Replacements in an antibody Fv against an MPN domain-containing protein

The target was an MPN domain-containing protein: MVQMKQEFIEEMVAHAKADLPNECCGILAGPDGKVMKVYRMSNVEASPFRFVMDPGELVQIDTEAGENGWELLAIYHSHTRSEAYPSDTDVRIAGGTAGLWPDVRYVLVSLMDMDDPSVRIFDITNDVVTEEPLEVV

The starting Fv, numbered sequentially along each chain: VH: EVQLVESGAEVKKPGSSVKVSCKASGGSFSLYFTSWVRQAPGQGLEWMGRIFPGLGKTRYAQKFQGRVTITADESTSTAYMELSSLRSEDTAVYYCARNINVFLGNYIEYWGQGTTVTVSS VL: QSALTQPASVSGSLGQSVTISCTGTSSDVRRLNDLSWYQQHPGKAPNLMIYDDKPPSGVSNRFSGSKSGNTASLTISGLQAEDEADYYCSSLTGNSVWVFGGGTKLTVL

A model of the two together, with the target as the first chain:
């Protein structure tokens, strides 16, 4: 279960808005399921329709998190025009990352309603999408 | 341009092990998956597994789990595949292969030249 | 034994089109963007021809990919003599495991 303070949700929403018209992406890290830091990442696709994380940034983030005793808890990205639910492309990307971080969760930020952004969290295992409660602390 | 150069052909006895190397050049070795794919004579391609060298993480096809070990040496940009308890049906050409982009799927854009491993008594 | 079934051989005449099929279970052939196709000439390593539905940069637009149900298809239009080769489909499965089809020998008449 991933737990976070409201400030981290606000950080992801701010990042999503800053990267418009493109999808943003990043990493949530911390100990024992508790988010301690949001790592904004470059979307190397630079696309409003999908995201691709920079592998060099991923290695750097994993290294820094390990030095702090943190795990990678979630990968987040934004949808610019659709609901906060994983697309077929998102599930394919999750399949690729499962070999690196099998326990990581997937957070989606939807800017479909700019005045009321939606943030939802999912487990994606063997291409099965299961929504989990987002625990704000 | 990425190039993958594999070690030379090997002849092995049943029950022994083989270790094939794959030296990469022209790219960021540590940031891309290196896969191993084999092809027995007259047969199709068979994926064996992969490594992400920057994190040292591996994944193996179930058929080879327990017999295959894939490793990487970042300092020499070289991946290794070791297959143990060899049998005659392991006679094949063994390819190393690499994707351009880790997260766009398991596309193999670059292939080594192949290493022939012959297992005979 | 391949999880993906391809015909053993297919033939076509110069200048014509040919389609090579690749059939699996719904869990093995789920989405177009899990699929890739490889060409292999005798004695050579395979080459990537299609990922998703399109050829990569440097590969002719004569090659295209598609999917209907559990069947992926490689279509080659305007057949040329150098297209004579073995062709393999590949799919990313739900376990982050890659599978190949058994291969199809294309003969150009």
């Amino acid at each position: 279960m991933v737990q976070m303070k409201q400030e981290f949700i606000e950080e992801m929403v701010a990042h999503a808005k800053a990267d418009l018209p493109n999808e943003c992406c990043g990493i949530l890290a911390g100990p024992d399921g508790k988010v301690m830091k949001v790592y904004r990442m470059s979307n190397v696709e630079a696309s409003p329709f999908r995201f691709v994380m920079d592998p060099g940034e991923l290695v750097q983030i994993d290294t820094e998190a390990g030095e702090n005793g943190w795990e990678l808890l979630a990968i987040y990205h934004s949808h610019t025009r659709s609901e906060a639910y994983p697309s077929d492309t998102d599930v394919r990307i999750a399949g690729g990352t499962a070999g690196l971080w099998p326990d990581v969760r997937y957070v989606l930020v939807s800017l479909m309603d700019m005045d009321d952004p939606s943030v939802r969290i999912f487990d994606i295992t063997n291409d099965v999408v299961t929504e989990e409660p987002l625990e704000v602390v | 341009e990425v190039q993958l150069v594999e070690s030379g052909a090997e002849v092995k006895k049943p029950g022994s092990s083989v270790k094939v190397s794959c030296k990469a050049s022209g790219g960021s070795f540590s940031l891309y998956f290196t896969s191993w794919v084999r092809q027995a004579p007259g047969q199709g391609l068979e994926w064996m597994g992969r490594i992400f060298p920057g994190l040292g993480k591996t994944r193996y096809a179930q058929k080879f789990q327990g017999r295959v070990t894939i490793t990487a040496d970042e300092s020499t940009s070289t991946a290794y595949m070791e297959l143990s308890s060899l049998r005659s049906e392991d006679t094949a050409v063994y390819y190393c292969a690499r994707n351009i982009n880790v997260f766009l799927g398991n596309y193999i854009e670059y292939w080594g030249q192949g290493t022939t491993v012959t297992v005979s008594s | 034994q391949s999880a993906l079934t391809q015909p053993a051989s297919v033939s076509g005449s110069l200048g014509q089109s040919v389609t090579i099929s690749c059939t699996g279970t719904s869990s093995d052939v789920r989405r177009l963007n899990d699929l890739s196709w490889y060409q292999q000439h005798p004695g050579k390593a395979p080459n990537l021809m299609i990922y998703d539905d399109k050829p990569p940069s440097g590969v002719s637009n004569r090659f295209s990919g598609s999917k209907s149900g559990n069947t992926a298809s490689l279509t080659i239009s305007g057949l040329q003599a150098e297209d004579e080769a073995d062709y393999y489909c590949s799919s990313l499965t739900g376990n982050s495991v890659w599978v190949f089809g058994g291969g199809t020998k294309l003969t150009v008449l």

Every structure and binding effect described here was computed rather than measured.

The first mutant carried light D34Y, and with it in place the Fv was predicted to outbind the starting design. Light Asp34, in CDR-L1, had sat near the like charge of target Asp127. Tyrosine instead lay against target Arg92 and hydrogen-bonded to its backbone, so the gain probably came from trading repulsion for contact. Nearby, light Arg31 gained a salt bridge to target Asp88, while light Arg30 lost one to target Asp127. This mutant became the incumbent, the base for further replacements.

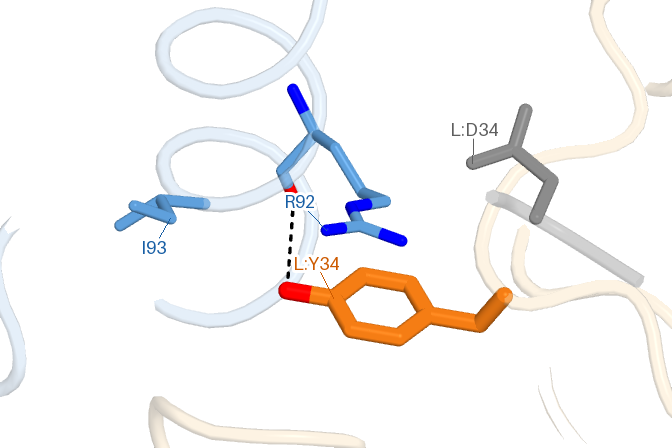
Light D34Y beside target Arg92 and Ile93, with the old side chain gray, the new one orange and target residues blue. These views use one predicted model apiece and draw its polar contacts as dashes; the text follows the consensus of the predictions, so the two can differ.

When heavy N101G/F103L and light P56A were applied, modelled binding weakened sharply. Heavy Phe103, in CDR-H3, had rested on a largely nonpolar patch of target Met53, Leu58, Thr97 and Leu100, whereas leucine only grazed target Ile93. The other two positions had made little or no contact, though glycine may have loosened the loop. No single replacement could be blamed.

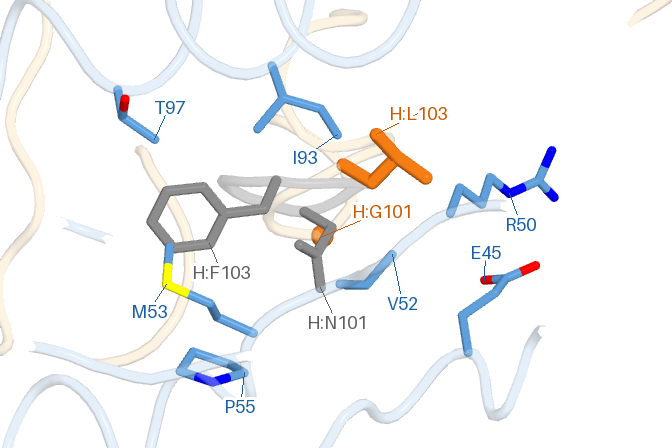
Heavy N101G/F103L with target Val52, Met53, Ile93 and Thr97.

The heavy R50Y/L55Y/Y107F mutant was expected to bind far more weakly than the incumbent. Heavy Leu55, in CDR-H2, had fitted against target Val59, Asp62, Leu100 and Trp101, while the other two positions hardly met the target. Tyrosine may have been too bulky there, but no reliable complex emerged to show it.

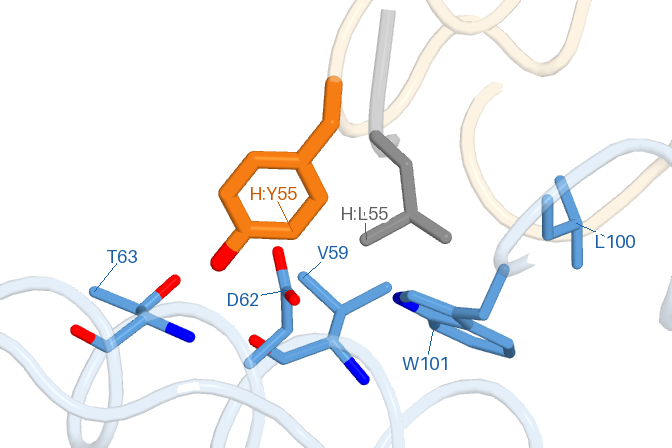
Heavy L55Y, laid onto the incumbent's pose, with target Val59, Asp62, Leu100 and Trp101.

Heavy K57Y/N101Y with light S96L greatly weakened predicted binding. Heavy Lys57 had hydrogen-bonded to the backbone of target Leu100, and light Ser96, in CDR-L3, to that of target Gly95, Gly96 and Gly99. A leucine side chain cannot make such bonds, which offered one possible cause, although the mutant could not be placed with confidence.

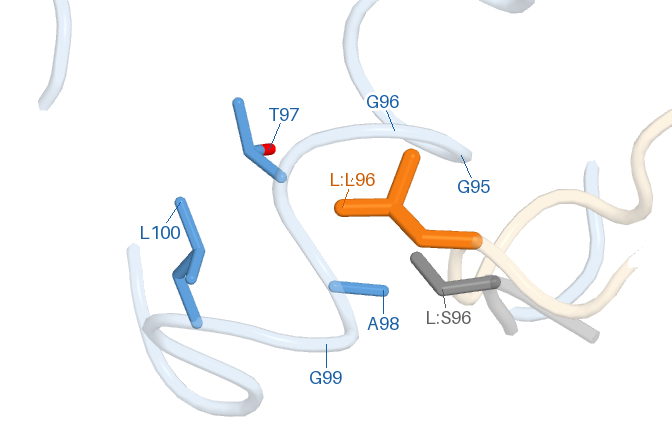
Light S96L, laid onto the incumbent's pose, with target Gly95 through Leu100.

For light T93E, computed affinity was lower than the incumbent's. The CDR-L3 threonine had only brushed target Gly95, and glutamate made no lasting contact. So small a difference did not explain the loss.

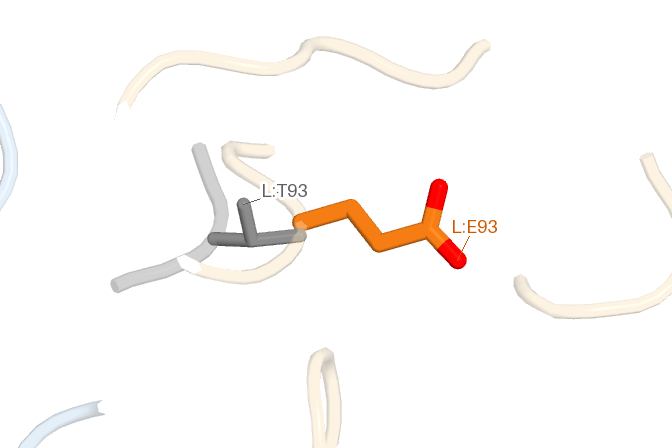
Light T93E, with no target residue close enough to draw.

With heavy F103M in place, the Fv was predicted to match the incumbent. Methionine kept target Leu58 but gave up Met53, Thr97 and Leu100. A flexible nonpolar side chain apparently sufficed in place of the ring. The incumbent retained phenylalanine.

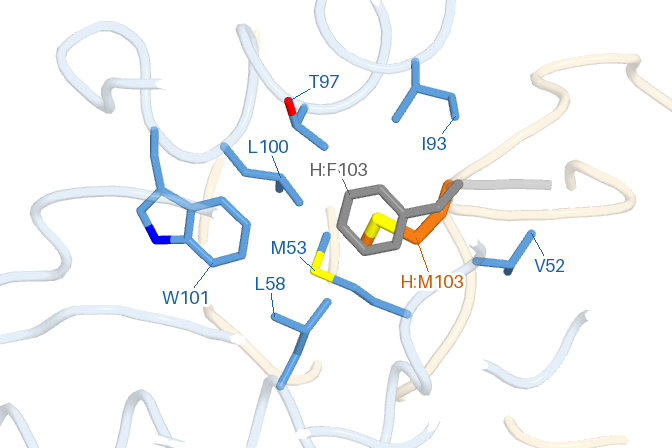
Heavy F103M with target Met53, Leu58, Thr97 and Leu100.

When heavy K57R/V102P/G105F was applied, modelled binding strengthened. Arginine preserved lysine's hydrogen bond to the backbone of target Leu100, and neither new CDR-H3 residue touched the target steadily. Proline may have stiffened the loop, but the contacts left the gain unexplained. All three replacements were carried forward.

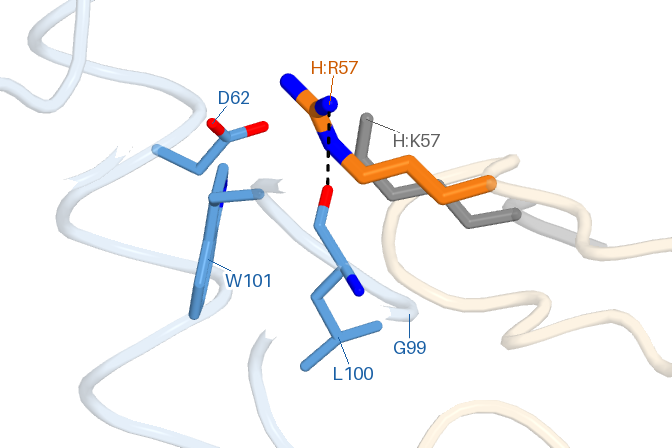
Heavy K57R with target Asp62, Gly99, Leu100 and Trp101.

The heavy Y32H/T58A/L104D mutant was expected to bind more strongly than the new incumbent. Heavy Asp104, in CDR-H3, kept leucine's contact with target Val52 and added a salt bridge to target Arg50, which plausibly outweighed the like charge of nearby target Glu45. Heavy position 32 stayed off the target and 58 at its fringe, while heavy Leu31 and Arg59 gained contact with target Val59 and Gly99, respectively. The three replacements entered the incumbent together, their shares unresolved.

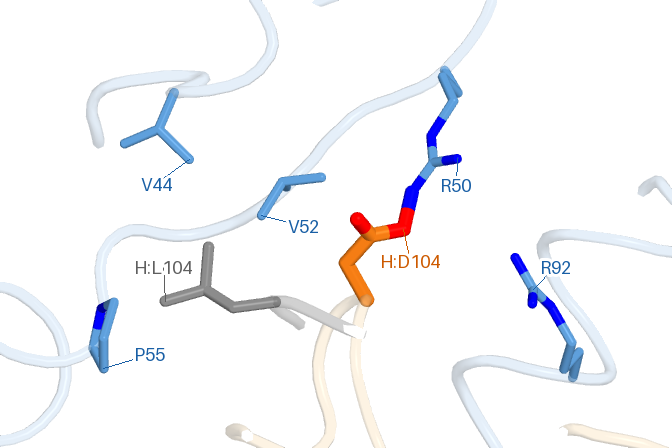
Heavy L104D with target Val44, Arg50, Val52, Pro55 and Arg92.

Heavy P102K/N106V with light R31W severely weakened predicted binding. Light Arg31 had formed a salt bridge with target Asp127, and uncharged tryptophan found no stable partner. Both heavy positions lost a faint contact with target Gly96, the Fv shifted, and light Tyr34 lost its hydrogen bond to target Arg92. The missing charge pair was a likely contributor.

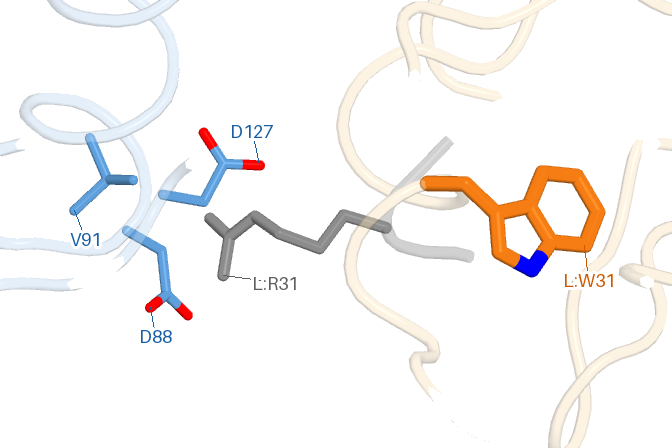
Light R31W with target Asp88, Val91 and Asp127.

For light N33H, computed affinity was similar to the incumbent's. Histidine stayed against target Arg92 and added a hydrogen bond to target Asp127, but light Arg31 lost its salt bridge and light Tyr34 its hydrogen bond. These changes within CDR-L1 seemed to cancel, and asparagine was kept.

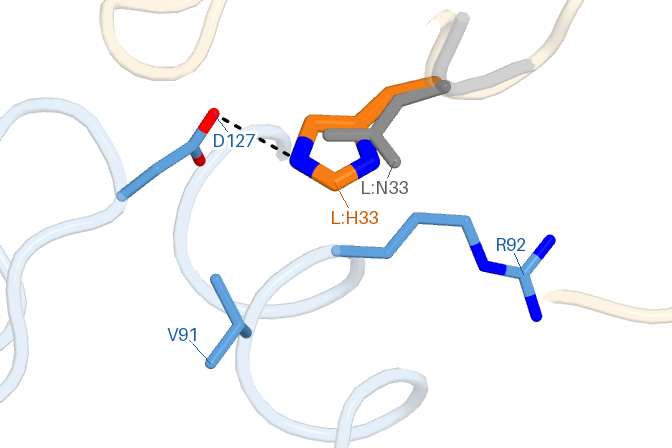
Light N33H with target Val91, Arg92 and Asp127.

With heavy L55I and light T93I/G94S in place, the Fv was predicted to fall far short of the incumbent. Heavy Ile55 held target Asp62 and Trp101 but lost Val59 and Leu100, suggesting that branching nearer the backbone fitted poorly. The light replacements thinned already marginal contacts and may also have disturbed CDR-L3.

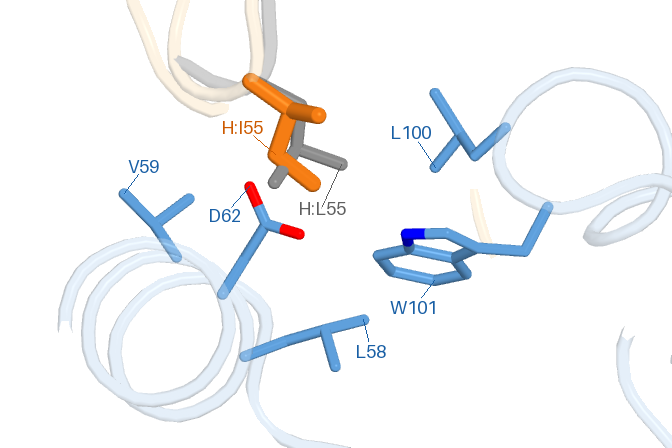
Heavy L55I with target Val59, Asp62, Leu100 and Trp101.

When heavy R50T/G54M/R57S was applied, modelled binding dropped steeply, leaving no trustworthy pose. Serine was probably too short to copy the bond from heavy Arg57 to target Leu100, and methionine may have crowded target Val59. Heavy Arg50 had only skimmed target Gly96.

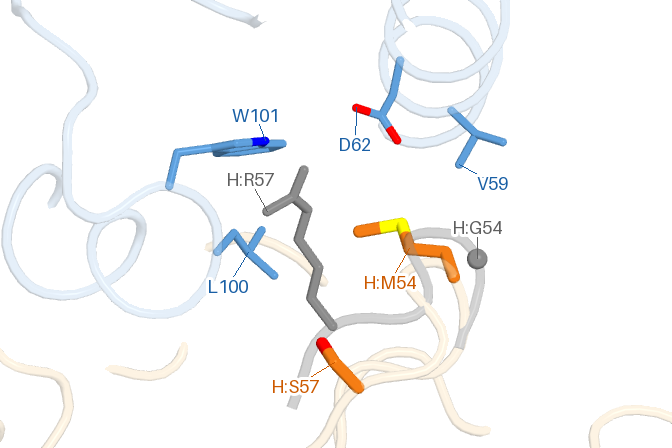
Heavy G54M/R57S with target Val59, Asp62, Leu100 and Trp101.

The mutant combining heavy R57K/D104L with light N95D was expected to bind more weakly than the incumbent. Lysine still bonded to target Leu100, and light Asp95 kept asparagine's glancing contacts. The clearest loss, and so the likeliest cause, was the salt bridge from heavy Asp104 to target Arg50.

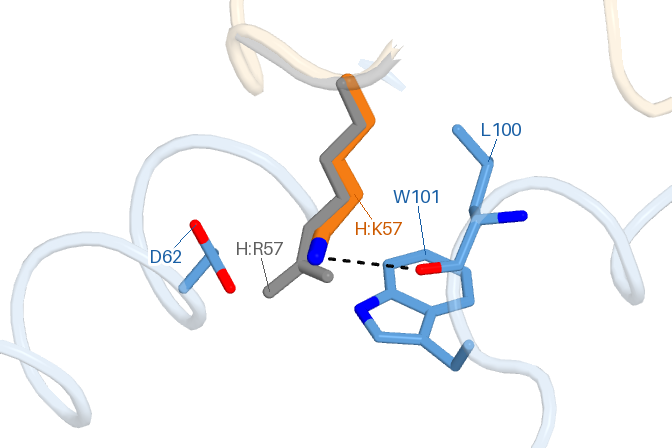
Heavy R57K with target Asp62, Leu100 and Trp101.

Heavy F103L/N106G with light N95D left predicted binding about unchanged and was not adopted. Leucine settled on target Pro55 and Leu58, while heavy Phe105 came onto target Gly96, Thr97 and Leu100, perhaps compensating for the lost ring. Heavy position 105 had still been glycine when F103L was first tried.

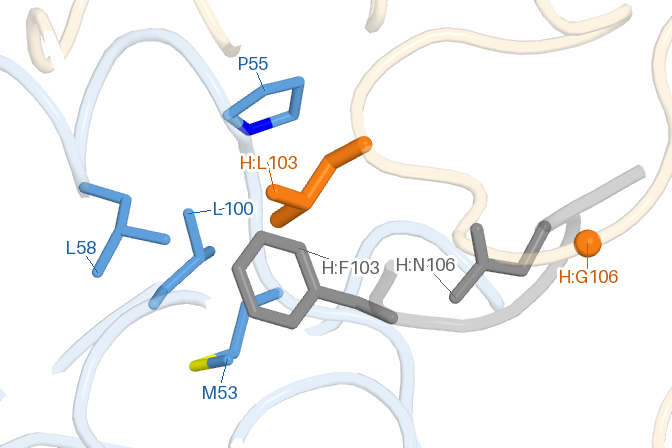
Heavy F103L/N106G, with the incumbent laid onto the new pose, beside target Met53, Pro55, Leu58 and Leu100.

For heavy G54L/F103L with light S96Y, computed affinity was far lower, and no dependable complex was obtained. Since heavy Leu103 had just been tolerated, suspicion fell on the added bulk at heavy Gly54 and light Ser96, both small residues close to target helices.

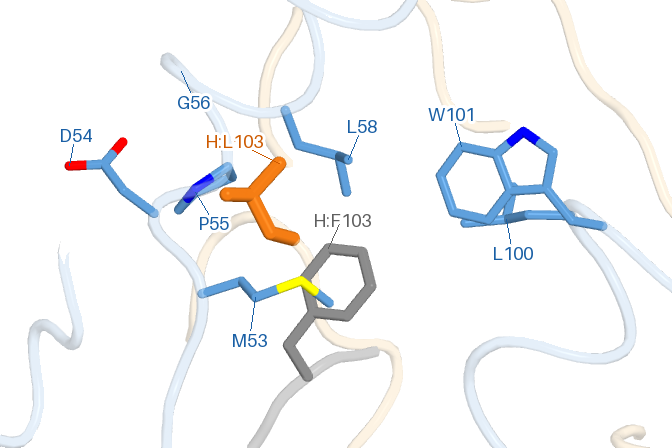
Heavy F103L, laid onto the incumbent's pose, with target Met53, Leu58, Leu100 and Trp101.

With heavy A58T/I100L/F103I in place, the Fv was predicted to bind on a par with the incumbent, which stayed. Heavy Thr58 still grazed target Gly99, and heavy Leu100 made no steady contact. Heavy Ile103 left phenylalanine's patch for target Val44 and Val52, apparently exchanging one nonpolar surface for another.

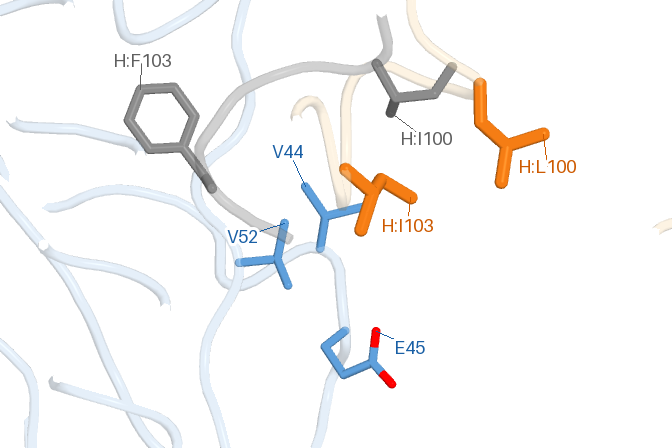
Heavy I100L/F103I, with the incumbent laid onto the new pose, beside target Val44, Glu45 and Val52.

The best design was therefore the eighth mutant, carrying light D34Y and heavy Y32H/K57R/T58A/V102P/L104D/G105F. It was predicted to bind far better than the starting Fv, with a confidently modelled interface.

Its sequence: VH: EVQLVESGAEVKKPGSSVKVSCKASGGSFSLHFTSWVRQAPGQGLEWMGRIFPGLGRARYAQKFQGRVTITADESTSTAYMELSSLRSEDTAVYYCARNINPFDFNYIEYWGQGTTVTVSS VL: QSALTQPASVSGSLGQSVTISCTGTSSDVRRLNYLSWYQQHPGKAPNLMIYDDKPPSGVSNRFSGSKSGNTASLTISGLQAEDEADYYCSSLTGNSVWVFGGGTKLTVL

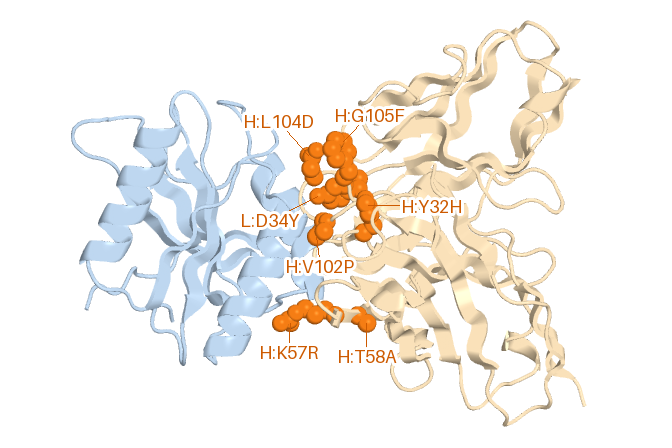
The final complex, with the target pale blue, the binder pale orange and side chains that differ from the start as orange spheres.

Overall, the predictions favored nonpolar cover for the target's helical surface around Leu58, Val59, Leu100 and Trp101, supplied by heavy Leu31, Phe33, Phe52, Leu55 and Phe103. Heavy position 103 also accepted methionine and, in some combinations, leucine or isoleucine. Around this patch they favored opposite charges, with heavy Asp104 facing target Arg50, light Arg31 facing target Asp127 and light Asp52 facing target Arg92. They also favored hydrogen bonds to the target's backbone from light Tyr34, light Ser96 and a long basic side chain at heavy position 57.

The predictions argued against an acid at light position 34 or 93. On the less certain evidence of combined replacements, they also disfavored enlarging heavy Gly54 or light Ser96, reshaping heavy Leu55, and removing the charge at heavy Arg50, Arg57 or Asp104, or at light Arg31.